# Nanobody designs against an MD-2-related protein from Alosa

The starting design was a 119-residue nanobody that sat against exposed strands and an adjoining loop of its target, an MD-2-related lipid-recognition domain-containing protein from Alosa.

Target sequence: MELSFLSLTLFFFTTMAEGVHWPEHVVCSSPHFQLSYASCDPFQDVGFTLNPCTDLHVQSEFNSTISLLLQHSIEELYLSLDLLHGDQKLLHYDEYLCLHHLPRFPFCGRKKGELINHDWPLKIKSIPFKGLFNIWIQLLNQDGYQIACANVTLIHD

Starting nanobody sequence: QVQLQESGGGLVQAGGSLRLSCAASGIRFSIADSAWYRQTPGKQRERIAIIDIEGGISYVDSVKGRFTISRDDAKNTMYLQMNSLIPEDTAVYYCNLELPFFPLDKTFWGRGTQVTVSS

In silico complex, binder last:
């Protein structure tokens, strides 16, 4: 009886731990540029693509696509971003993407249950320093609910 | 949040020198284009010196040979050495950082520091 309860508790705990570890997705792997990500949202994975997949010195303009299912409405949407190189935080950045009076994007104002599919044109310049970069990205709505979370790994040789 | 804070401004006699400093928090100078701007009342803000992300340095003609931009990455501080100052250099001087990548072009400004050159 108590062994069954302890075993059930361990099973639930193990299942919950596995549910918070989304797979790492390789988005681009070229000779001198690698990009991958994993969702840090305990409730969903996130879709991300990058085109073209080339070294940064060959191409600086990219089209990305982001896909996610809204777990909460986004009347307001706030971005938080950390950029790290090794153990050093190079940038902490906060930005609003959606405000009631300033809906900057077509997805602003969408409701729970809607699928977001959005193209982001990106400029990623070849930078003079090399190595491993980690980018933590979090989106929050007007009520402080998490809309998305991603850990991005970038290797520039 | 990114914050830039200038220091080193003030009153100086013509022919004198000043060194401006800009300290950054929340961002490293090494990942951005780093620049000094100046503005006189009623005129547009003018970029006078820049260190781009690749380390390239350039100046506008009016300050070439007199002003030197530099950066200390260990202190995360940018400098403007201003020599042979003239009354025309009187302005508010601004520190500027511009991210040339990801995912938005973003520009950050300091609050400015007054430089006054008396004749």
């Amino acid at each position: 009886m108590e062994l069954s309860f302890l075993s059930l508790t361990l099973f639930f705990f193990t299942t919950m731990a596995e549910g918070v570890h989304w797979p790492e997705h390789v988005v681009c792997s070229s000779p001198h540029f690698q990009l991958s990500y994993a969702s840090c949202d305990p409730f969903q994975d996130v879709g991300f693509t990058l085109n073209p997949c080339t070294d940064l010195h060959v191409q600086s303009e990219f089209n990305s696509t982001i896909s996610l299912l809204l777990q909460h409405s986004i009347e307001e949407l706030y971005l938080s971003l950390d950029l790290l190189h090794g153990d050093q935080k190079l940038l902490h950045y906060d930005e609003y993407l959606c405000l009631h009076h300033l809906p900057r994007f077509p997805f602003c104002g969408r409701k729970k249950g809607e699928l977001i599919n959005h193209d982001w044109p990106l400029k990623i310049k070849s930078i003079p320093f090399k190595g491993l970069f980690n980018i933590w990205i979090q989106l929050l709505n007007q009520d402080g609910y998490q809309i998305a979370c991603a850990n991005v790994t970038l290797i520039h040789d | 949040q990114v914050q830039l804070q200038e220091s080193g401004g003030g009153l100086v006699q013509a022919g004198g020198s000043l060194r401006l400093s800009c300290a950054a928090s929340g961002i490293r100078f090494s990942i951005a284009d780093s620049a000094w701007y100046r503005q006189t009342p009623g005129k547009q803000r003018e970029r006078i010196a820049i260190i781009d992300i690749e380390g390239g340095i350039s100046y506008v003609d009016s300050v070439k040979g007199r002003f030197t931009i530099s950066r200390d990455d260990a202190k995360n501080t940018m400098y403007l050495q201003m020599n042979s100052l003239i009354p025309e250099d009187t302005a508010v001087y601004y520190c500027n950082l511009e991210l040339p990548f990801f995912p938005l072009d973003k520009t950050f400004w300091g609050r400015g520091t007054q430089v006054t050159v008396s004749s």

In the nanobody's CDR1, G26 and R28 formed backbone hydrogen bonds with target H92 and L90, while I27 rested on target L91 and I31 on target L90 and F129. In CDR3, F102 lay against target L81, K106 and F108 met target Y93, and K106 also formed a salt bridge with target E95. Numbering is sequential along each chain and follows no antibody scheme.

All structures and outcomes here were computed, by comparing predicted interfaces, and none was measured. Each design carried one mutation relative to the parent sequence, the best design up to that point, and only helpful mutations were kept.

## R to F at position 28

The first design changed R to F at position 28 in CDR1, where arginine lay against target L90 and hydrogen-bonded to its backbone. The mutation was predicted to be harmful. F28 touched target Q88 and L90, but the backbone bond was gone. New links from nanobody D33 to target K125 and from nanobody F101 to target K123 evidently did not compensate. A flexible, charged side chain may have suited this spot better than a ring.

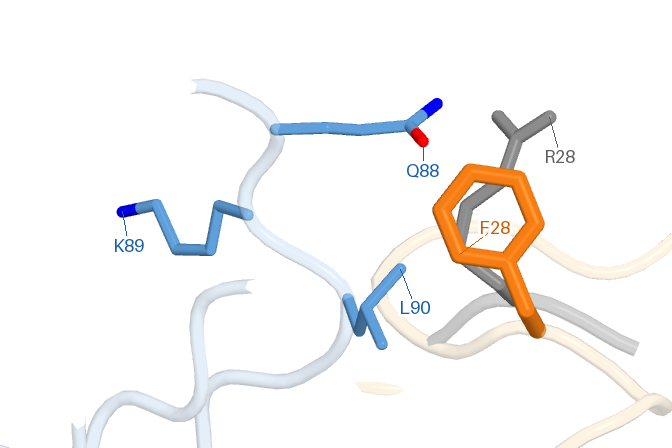
R to F at position 28 beside target Q88, K89 and L90, with the old side chain in gray, the new one in orange and target residues in blue. Dashes in these pictures mark polar contacts in a single prediction; the description keeps to bonds found in a majority of the models.

## I to F at position 27

The neighbouring isoleucine rested on target L91. Changing I to F at position 27 was predicted to be harmful. The complex could not be modelled with confidence, so there were no reliable contacts to explain the result.

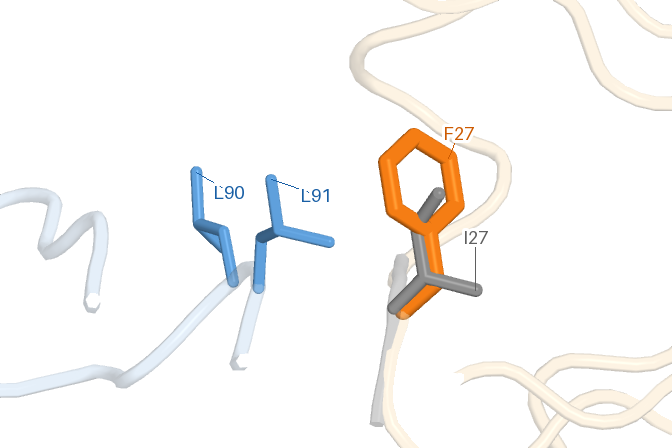
I to F at position 27, with target L90 and L91.

## P to M at position 103

In CDR3, P to M at position 103 replaced a proline that only grazed target P121 and L122. The prediction was that this was harmless, with no real gain. Methionine settled against target L122, a contact that apparently added little.

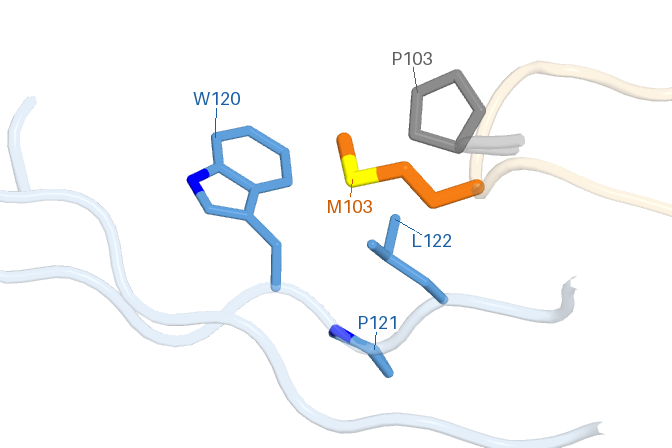
P to M at position 103, near target W120, P121 and L122.

## P to A at position 103

P to A at position 103 put a small side chain in place of the same proline, at the fringe of target P121 and L122. It too was predicted to be harmless, and the parent sequence kept its proline. Alanine reached target L122 as methionine had, suggesting that size mattered little here in this pose.

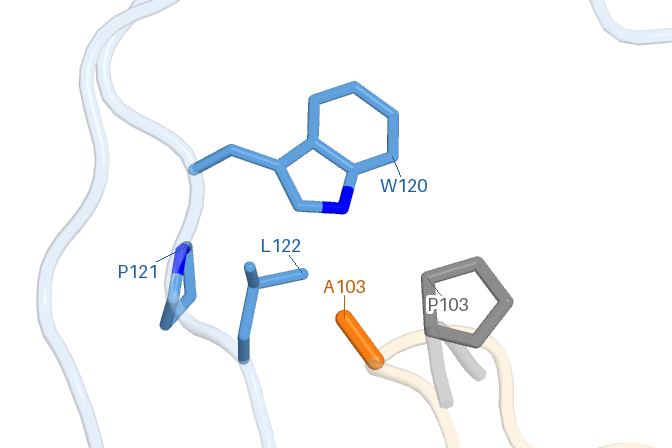
P to A at position 103, near target W120, P121 and L122.

## L to A at position 104

The next CDR3 residue made only glancing contact with target Y93 and E95. Trimming it, L to A at position 104, came out as harmless in the prediction. Alanine just brushed target K123, and the leucine had probably been contributing little in this parent sequence.

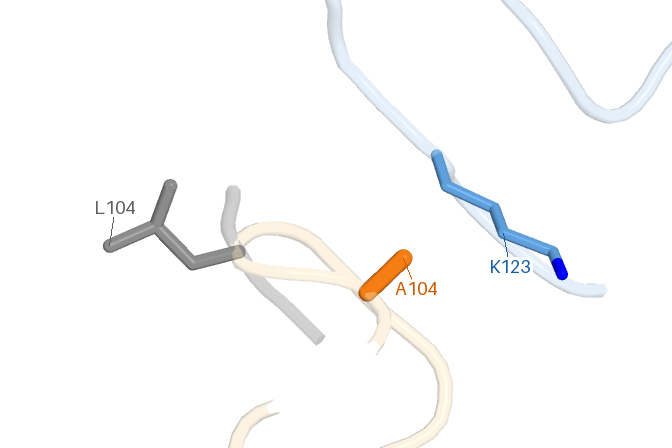
L to A at position 104 near target K123, with the old nanobody laid onto the new pose.

## S to Q at position 30

Serine in CDR1 scarcely reached target F129. The design with S to Q at position 30 was predicted to be helpful and became the parent sequence. Glutamine lay against the F129 ring, probably because its extra length spanned a gap that serine could not.

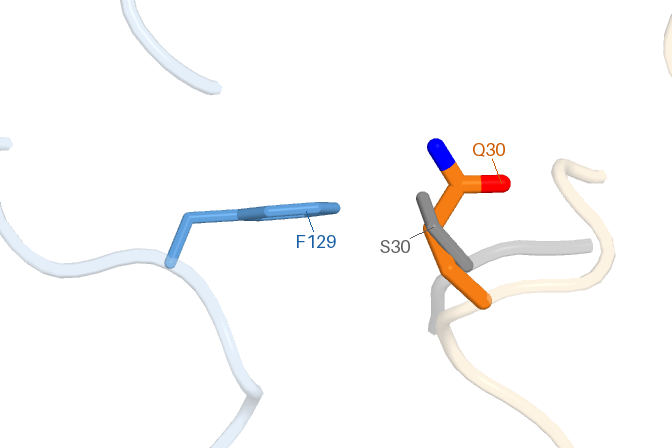
S to Q at position 30, beside target F129.

## F to W at position 101

F to W at position 101 enlarged a CDR3 ring that lightly touched target K123 and K125. This was predicted to be harmless but no better. Tryptophan contacted target L83, K125 and I127, and the contacts did not explain why that broader reach brought no benefit.

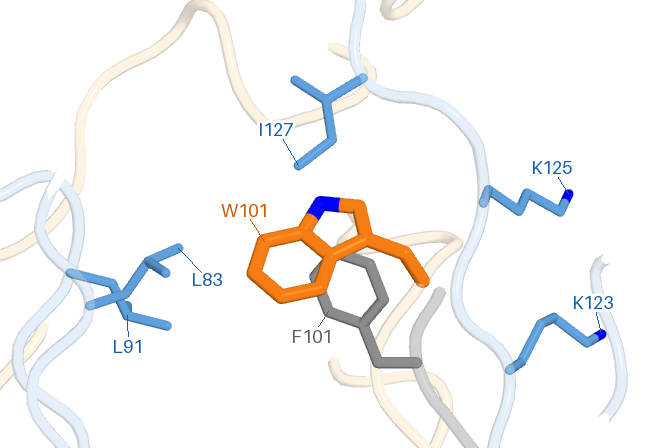
F to W at position 101, among target L83, L91, K123, K125 and I127.

## I to V at position 27

I to V at position 27 shortened the CDR1 side chain on target L91 by one carbon. The predicted effect was harmless. Valine still met L91 and, like isoleucine, branches at the beta carbon, so it may have preserved the shape that fitted there.

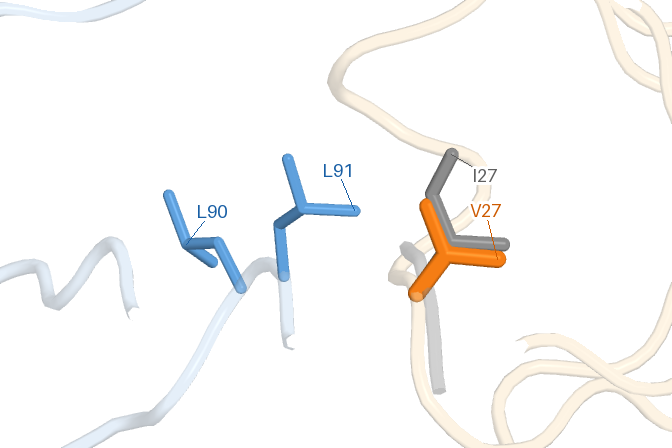
I to V at position 27, with target L90 and L91.

## P to R at position 100

In the parent sequence, this CDR3 proline only skimmed target K123 and K125. P to R at position 100 was predicted to be helpful and was carried forward. Arginine lay along target K125, while nanobody F101 gained contact with target F133, and nanobody F102 with target L35 and F48.

Arginine and lysine are both positive, so attraction between their charges could not explain the gain. More likely, replacing proline let the loop rearrange and bring its aromatic rings onto hydrophobic target residues.

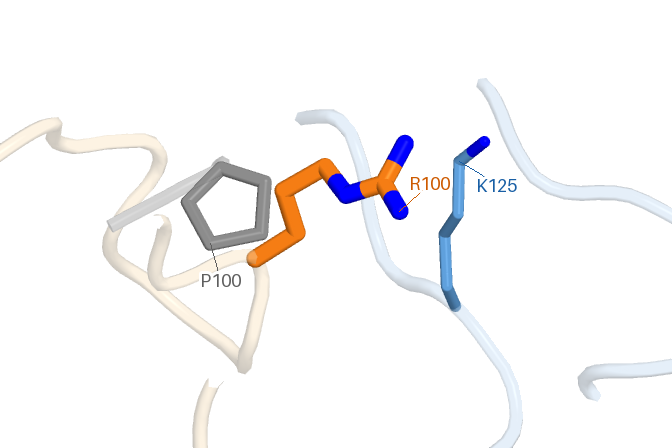
P to R at position 100, beside target K125.

## P to A at position 103, alongside Q30 and R100

Nanobody P103 now sat against target L81 and I135. In this setting, P to A at position 103 was predicted to be helpful, and it joined Q30 and R100 in the parent sequence.

Alanine itself only grazed target L122, K123 and I124. However, nanobody F102 left target L35 and F48 for F33 and gained a backbone hydrogen bond with target K125. Nanobody K106 gained a hydrogen bond to target Y93, and nanobody I53 lost contact with target I127. The benefit probably came from a resettled loop. Since the same mutation had earlier made no difference, its value appeared to depend on the surrounding sequence.

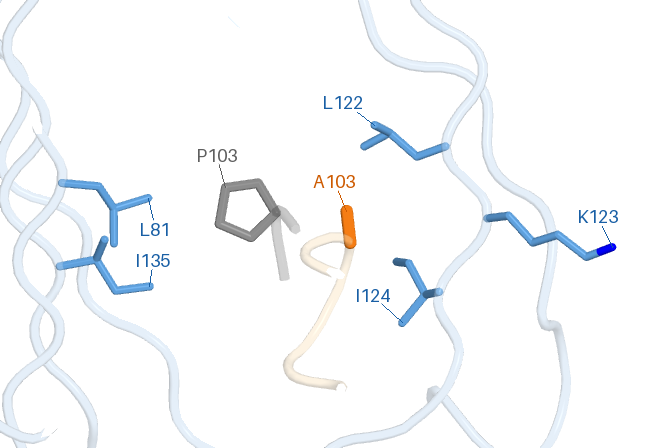
P to A at position 103, with target L81, L122, K123, I124 and I135.

## I to L at position 27

I to L at position 27 kept the size of the side chain on target L91 but moved its branch point outward. The mutation was predicted to be harmful. Leucine still touched L91, so contacts alone gave no explanation. Together with the tolerance for valine, the result suggested a preference for beta branching, which suits an extended backbone.

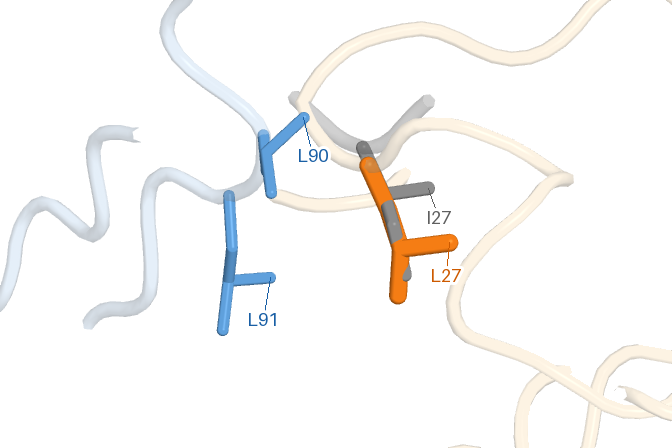
I to L at position 27, with target L90 and L91.

## F to G at position 102

The ring of nanobody F102 was nestled among target F33, L56, I124 and L154, and its backbone hydrogen-bonded to target K125 and S126. Removing the ring, F to G at position 102, was predicted to be harmful. The backbone bonds survived, but the hydrophobic contacts vanished and nanobody R100 came away from target K125. The ring had probably anchored CDR3 in this nonpolar patch.

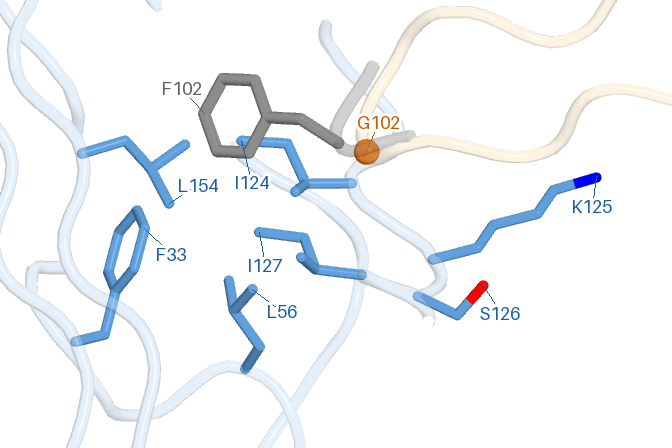
F to G at position 102, with target F33, L56, I124 to I127, and L154.

## F to N at position 108

F to N at position 108 put a small polar amide in place of a CDR3 ring lying on target Y93. The prediction marked it as very harmful. Asparagine found no stable contact, and nanobody K106 lost its hydrogen bond to Y93.

Farther away, nanobody R100 no longer rested on target K125, though their like charges were close. Nanobody F102 moved from target F33 to F133, and nanobody E54 met target P128. The aromatic pairing with Y93 may therefore have helped position the whole loop.

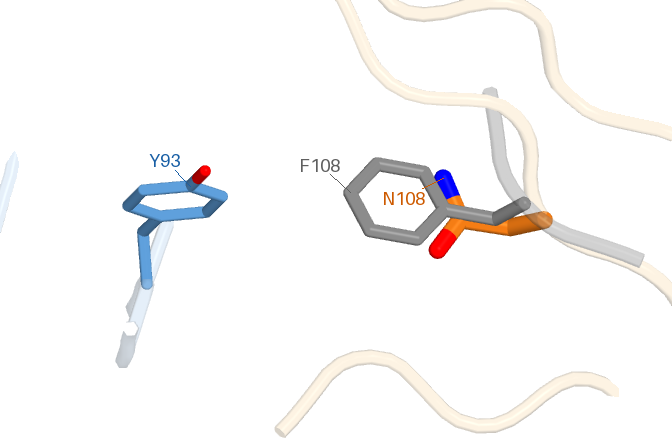
F to N at position 108, beside target Y93.

## I to E at position 53

In CDR2, isoleucine leaned on target P128. I to E at position 53 was predicted to be harmless, leaving the parent sequence as it was. Glutamate kept the P128 contact and added a hydrogen bond to target S126, perhaps roughly offsetting the cost of bringing a charge to the interface.

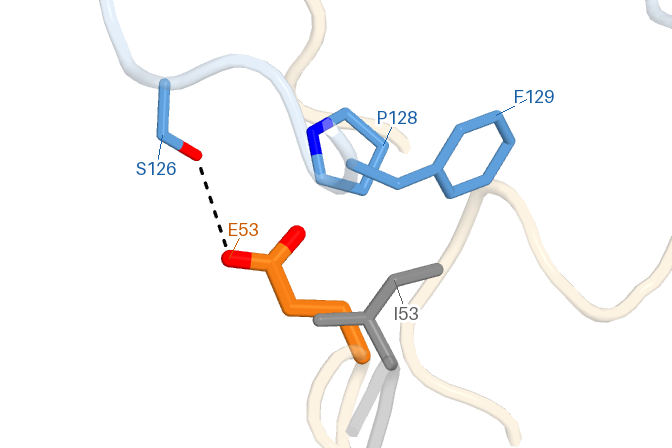
I to E at position 53, near target S126, P128 and F129.

## I to F at position 27, alongside Q30, R100 and A103

I to F at position 27 recurred in the updated parent sequence, where isoleucine still rested on target L91. This time it was predicted to be very harmful. Phenylalanine kept the L91 contact and nanobody F102 gained one with target L35, so no lost contact accounted for the drop. A bulky side chain without beta branching may have fitted poorly between the CDR1 backbone bonds.

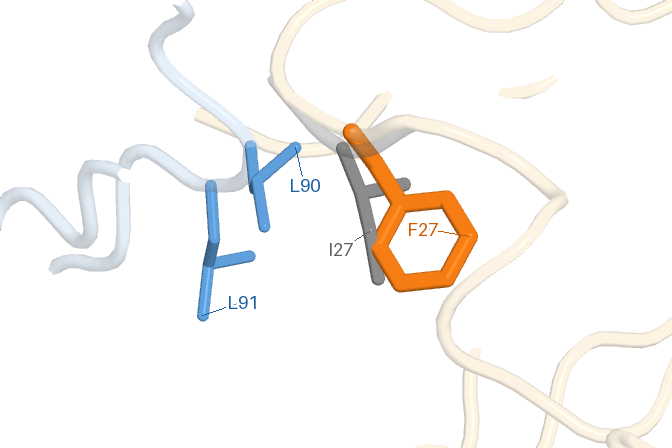
I to F at position 27, with target L90 and L91.

## R to Y at position 28

R to Y at position 28 replaced the arginine that lay on target L90 and paired with its backbone. A strongly harmful effect was predicted. Tyrosine touched target Q88 and L90, as phenylalanine had, but retained the backbone bond. Loss of that bond thus could not explain both results, and arginine's charge or flexibility was the likelier factor.

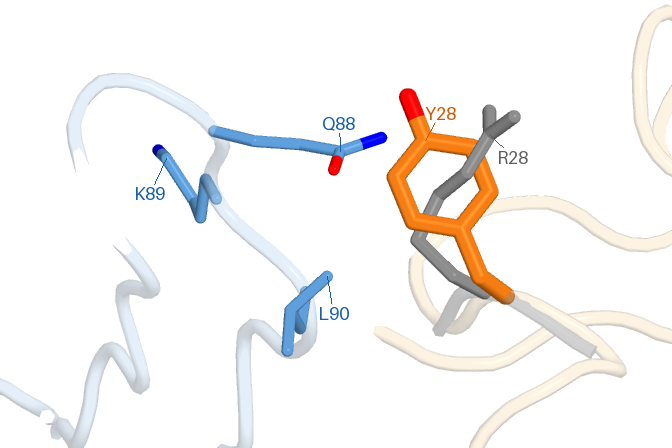
R to Y at position 28, beside target Q88, K89 and L90.

## L to S at position 104

By this stage, nanobody L104 sat against target Y93. L to S at position 104 was predicted to be very harmful. Serine held no lasting contact, and nanobody F102 lost both its contact with target F33 and its backbone bond to target K125.

Alanine had been tolerated when the leucine hardly touched the target. The leucine may have become important once the loop resettled, or serine's polarity may have been the problem. These designs did not separate the two.

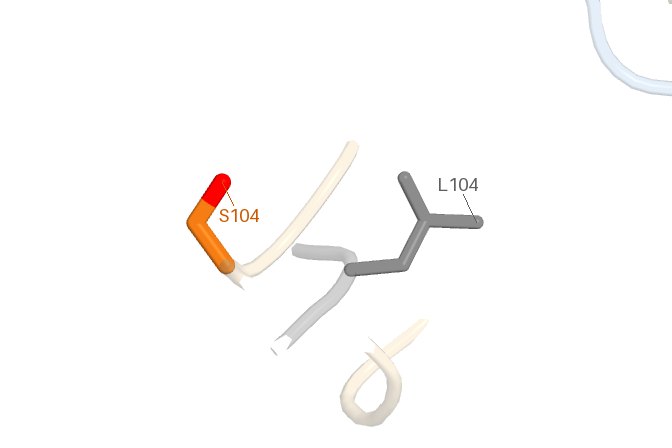
L to S at position 104, with the old nanobody laid onto the new pose and no target residue near enough to draw.

## D to K at position 105

D to K at position 105 reversed the charge of a CDR3 residue that formed a salt bridge with target K125. The reversal was predicted to be harmful. The new lysine had no consistent partner, and nanobody R100 also lost contact with K125. Nanobody F102 traded target F33 for F133 and H156, while nanobody E54 reached target P128. The likely cause was the lost salt bridge, perhaps compounded by repulsion among the positive side chains.

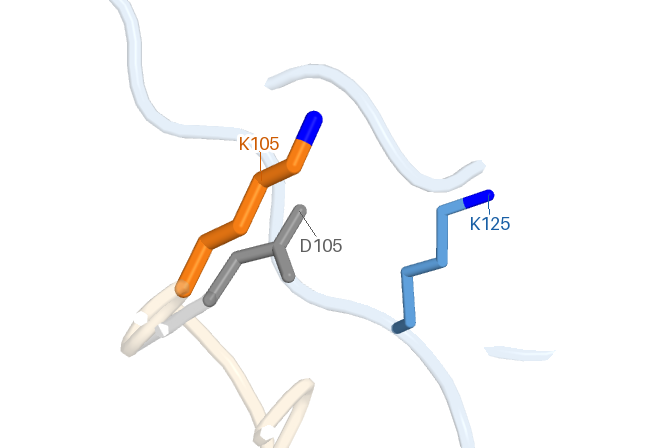
D to K at position 105, beside target K125.

## The best design and what the predictions favored

The best design combined S to Q at position 30, P to R at position 100 and P to A at position 103. It was predicted to be far better than the starting design, and its interface was modelled with confidence.

Final nanobody sequence: QVQLQESGGGLVQAGGSLRLSCAASGIRFQIADSAWYRQTPGKQRERIAIIDIEGGISYVDSVKGRFTISRDDAKNTMYLQMNSLIPEDTAVYYCNLELRFFALDKTFWGRGTQVTVSS

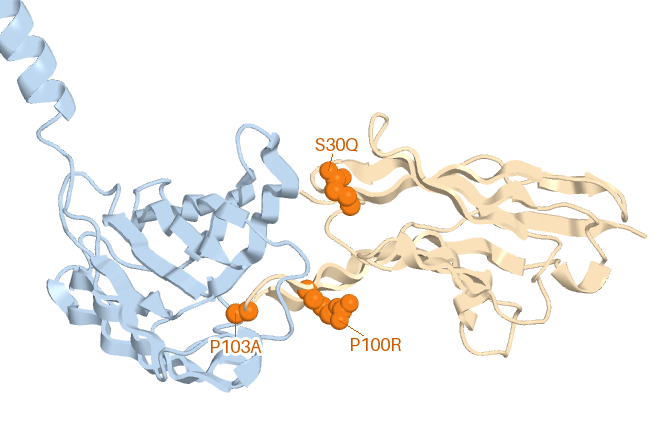
The final complex, with the target in pale blue, the nanobody in pale orange and the side chains that differ from the start as orange spheres.

In CDR1, the predictions favored backbone pairing with target L90 and H92, a beta-branched isoleucine or valine at position 27 against target L91, arginine at 28, and glutamine at 30 to reach target F129.

In CDR3, they favored arginine at 100 and, with it, alanine at 103 in place of the prolines. The modelled interface relied on the ring of F102 in the hydrophobic patch around target F33 and I124, nonpolar L104 and F108 on target Y93, and the negative charge of D105 opposite target K125. Tryptophan at 101 was tolerated without gain, as was glutamate at 53 in CDR2.

The predictions argued against leucine or phenylalanine at nanobody position 27, aromatic rings at 28, removal of the ring at 102, small polar residues at 104 or 108, and a positive charge at 105.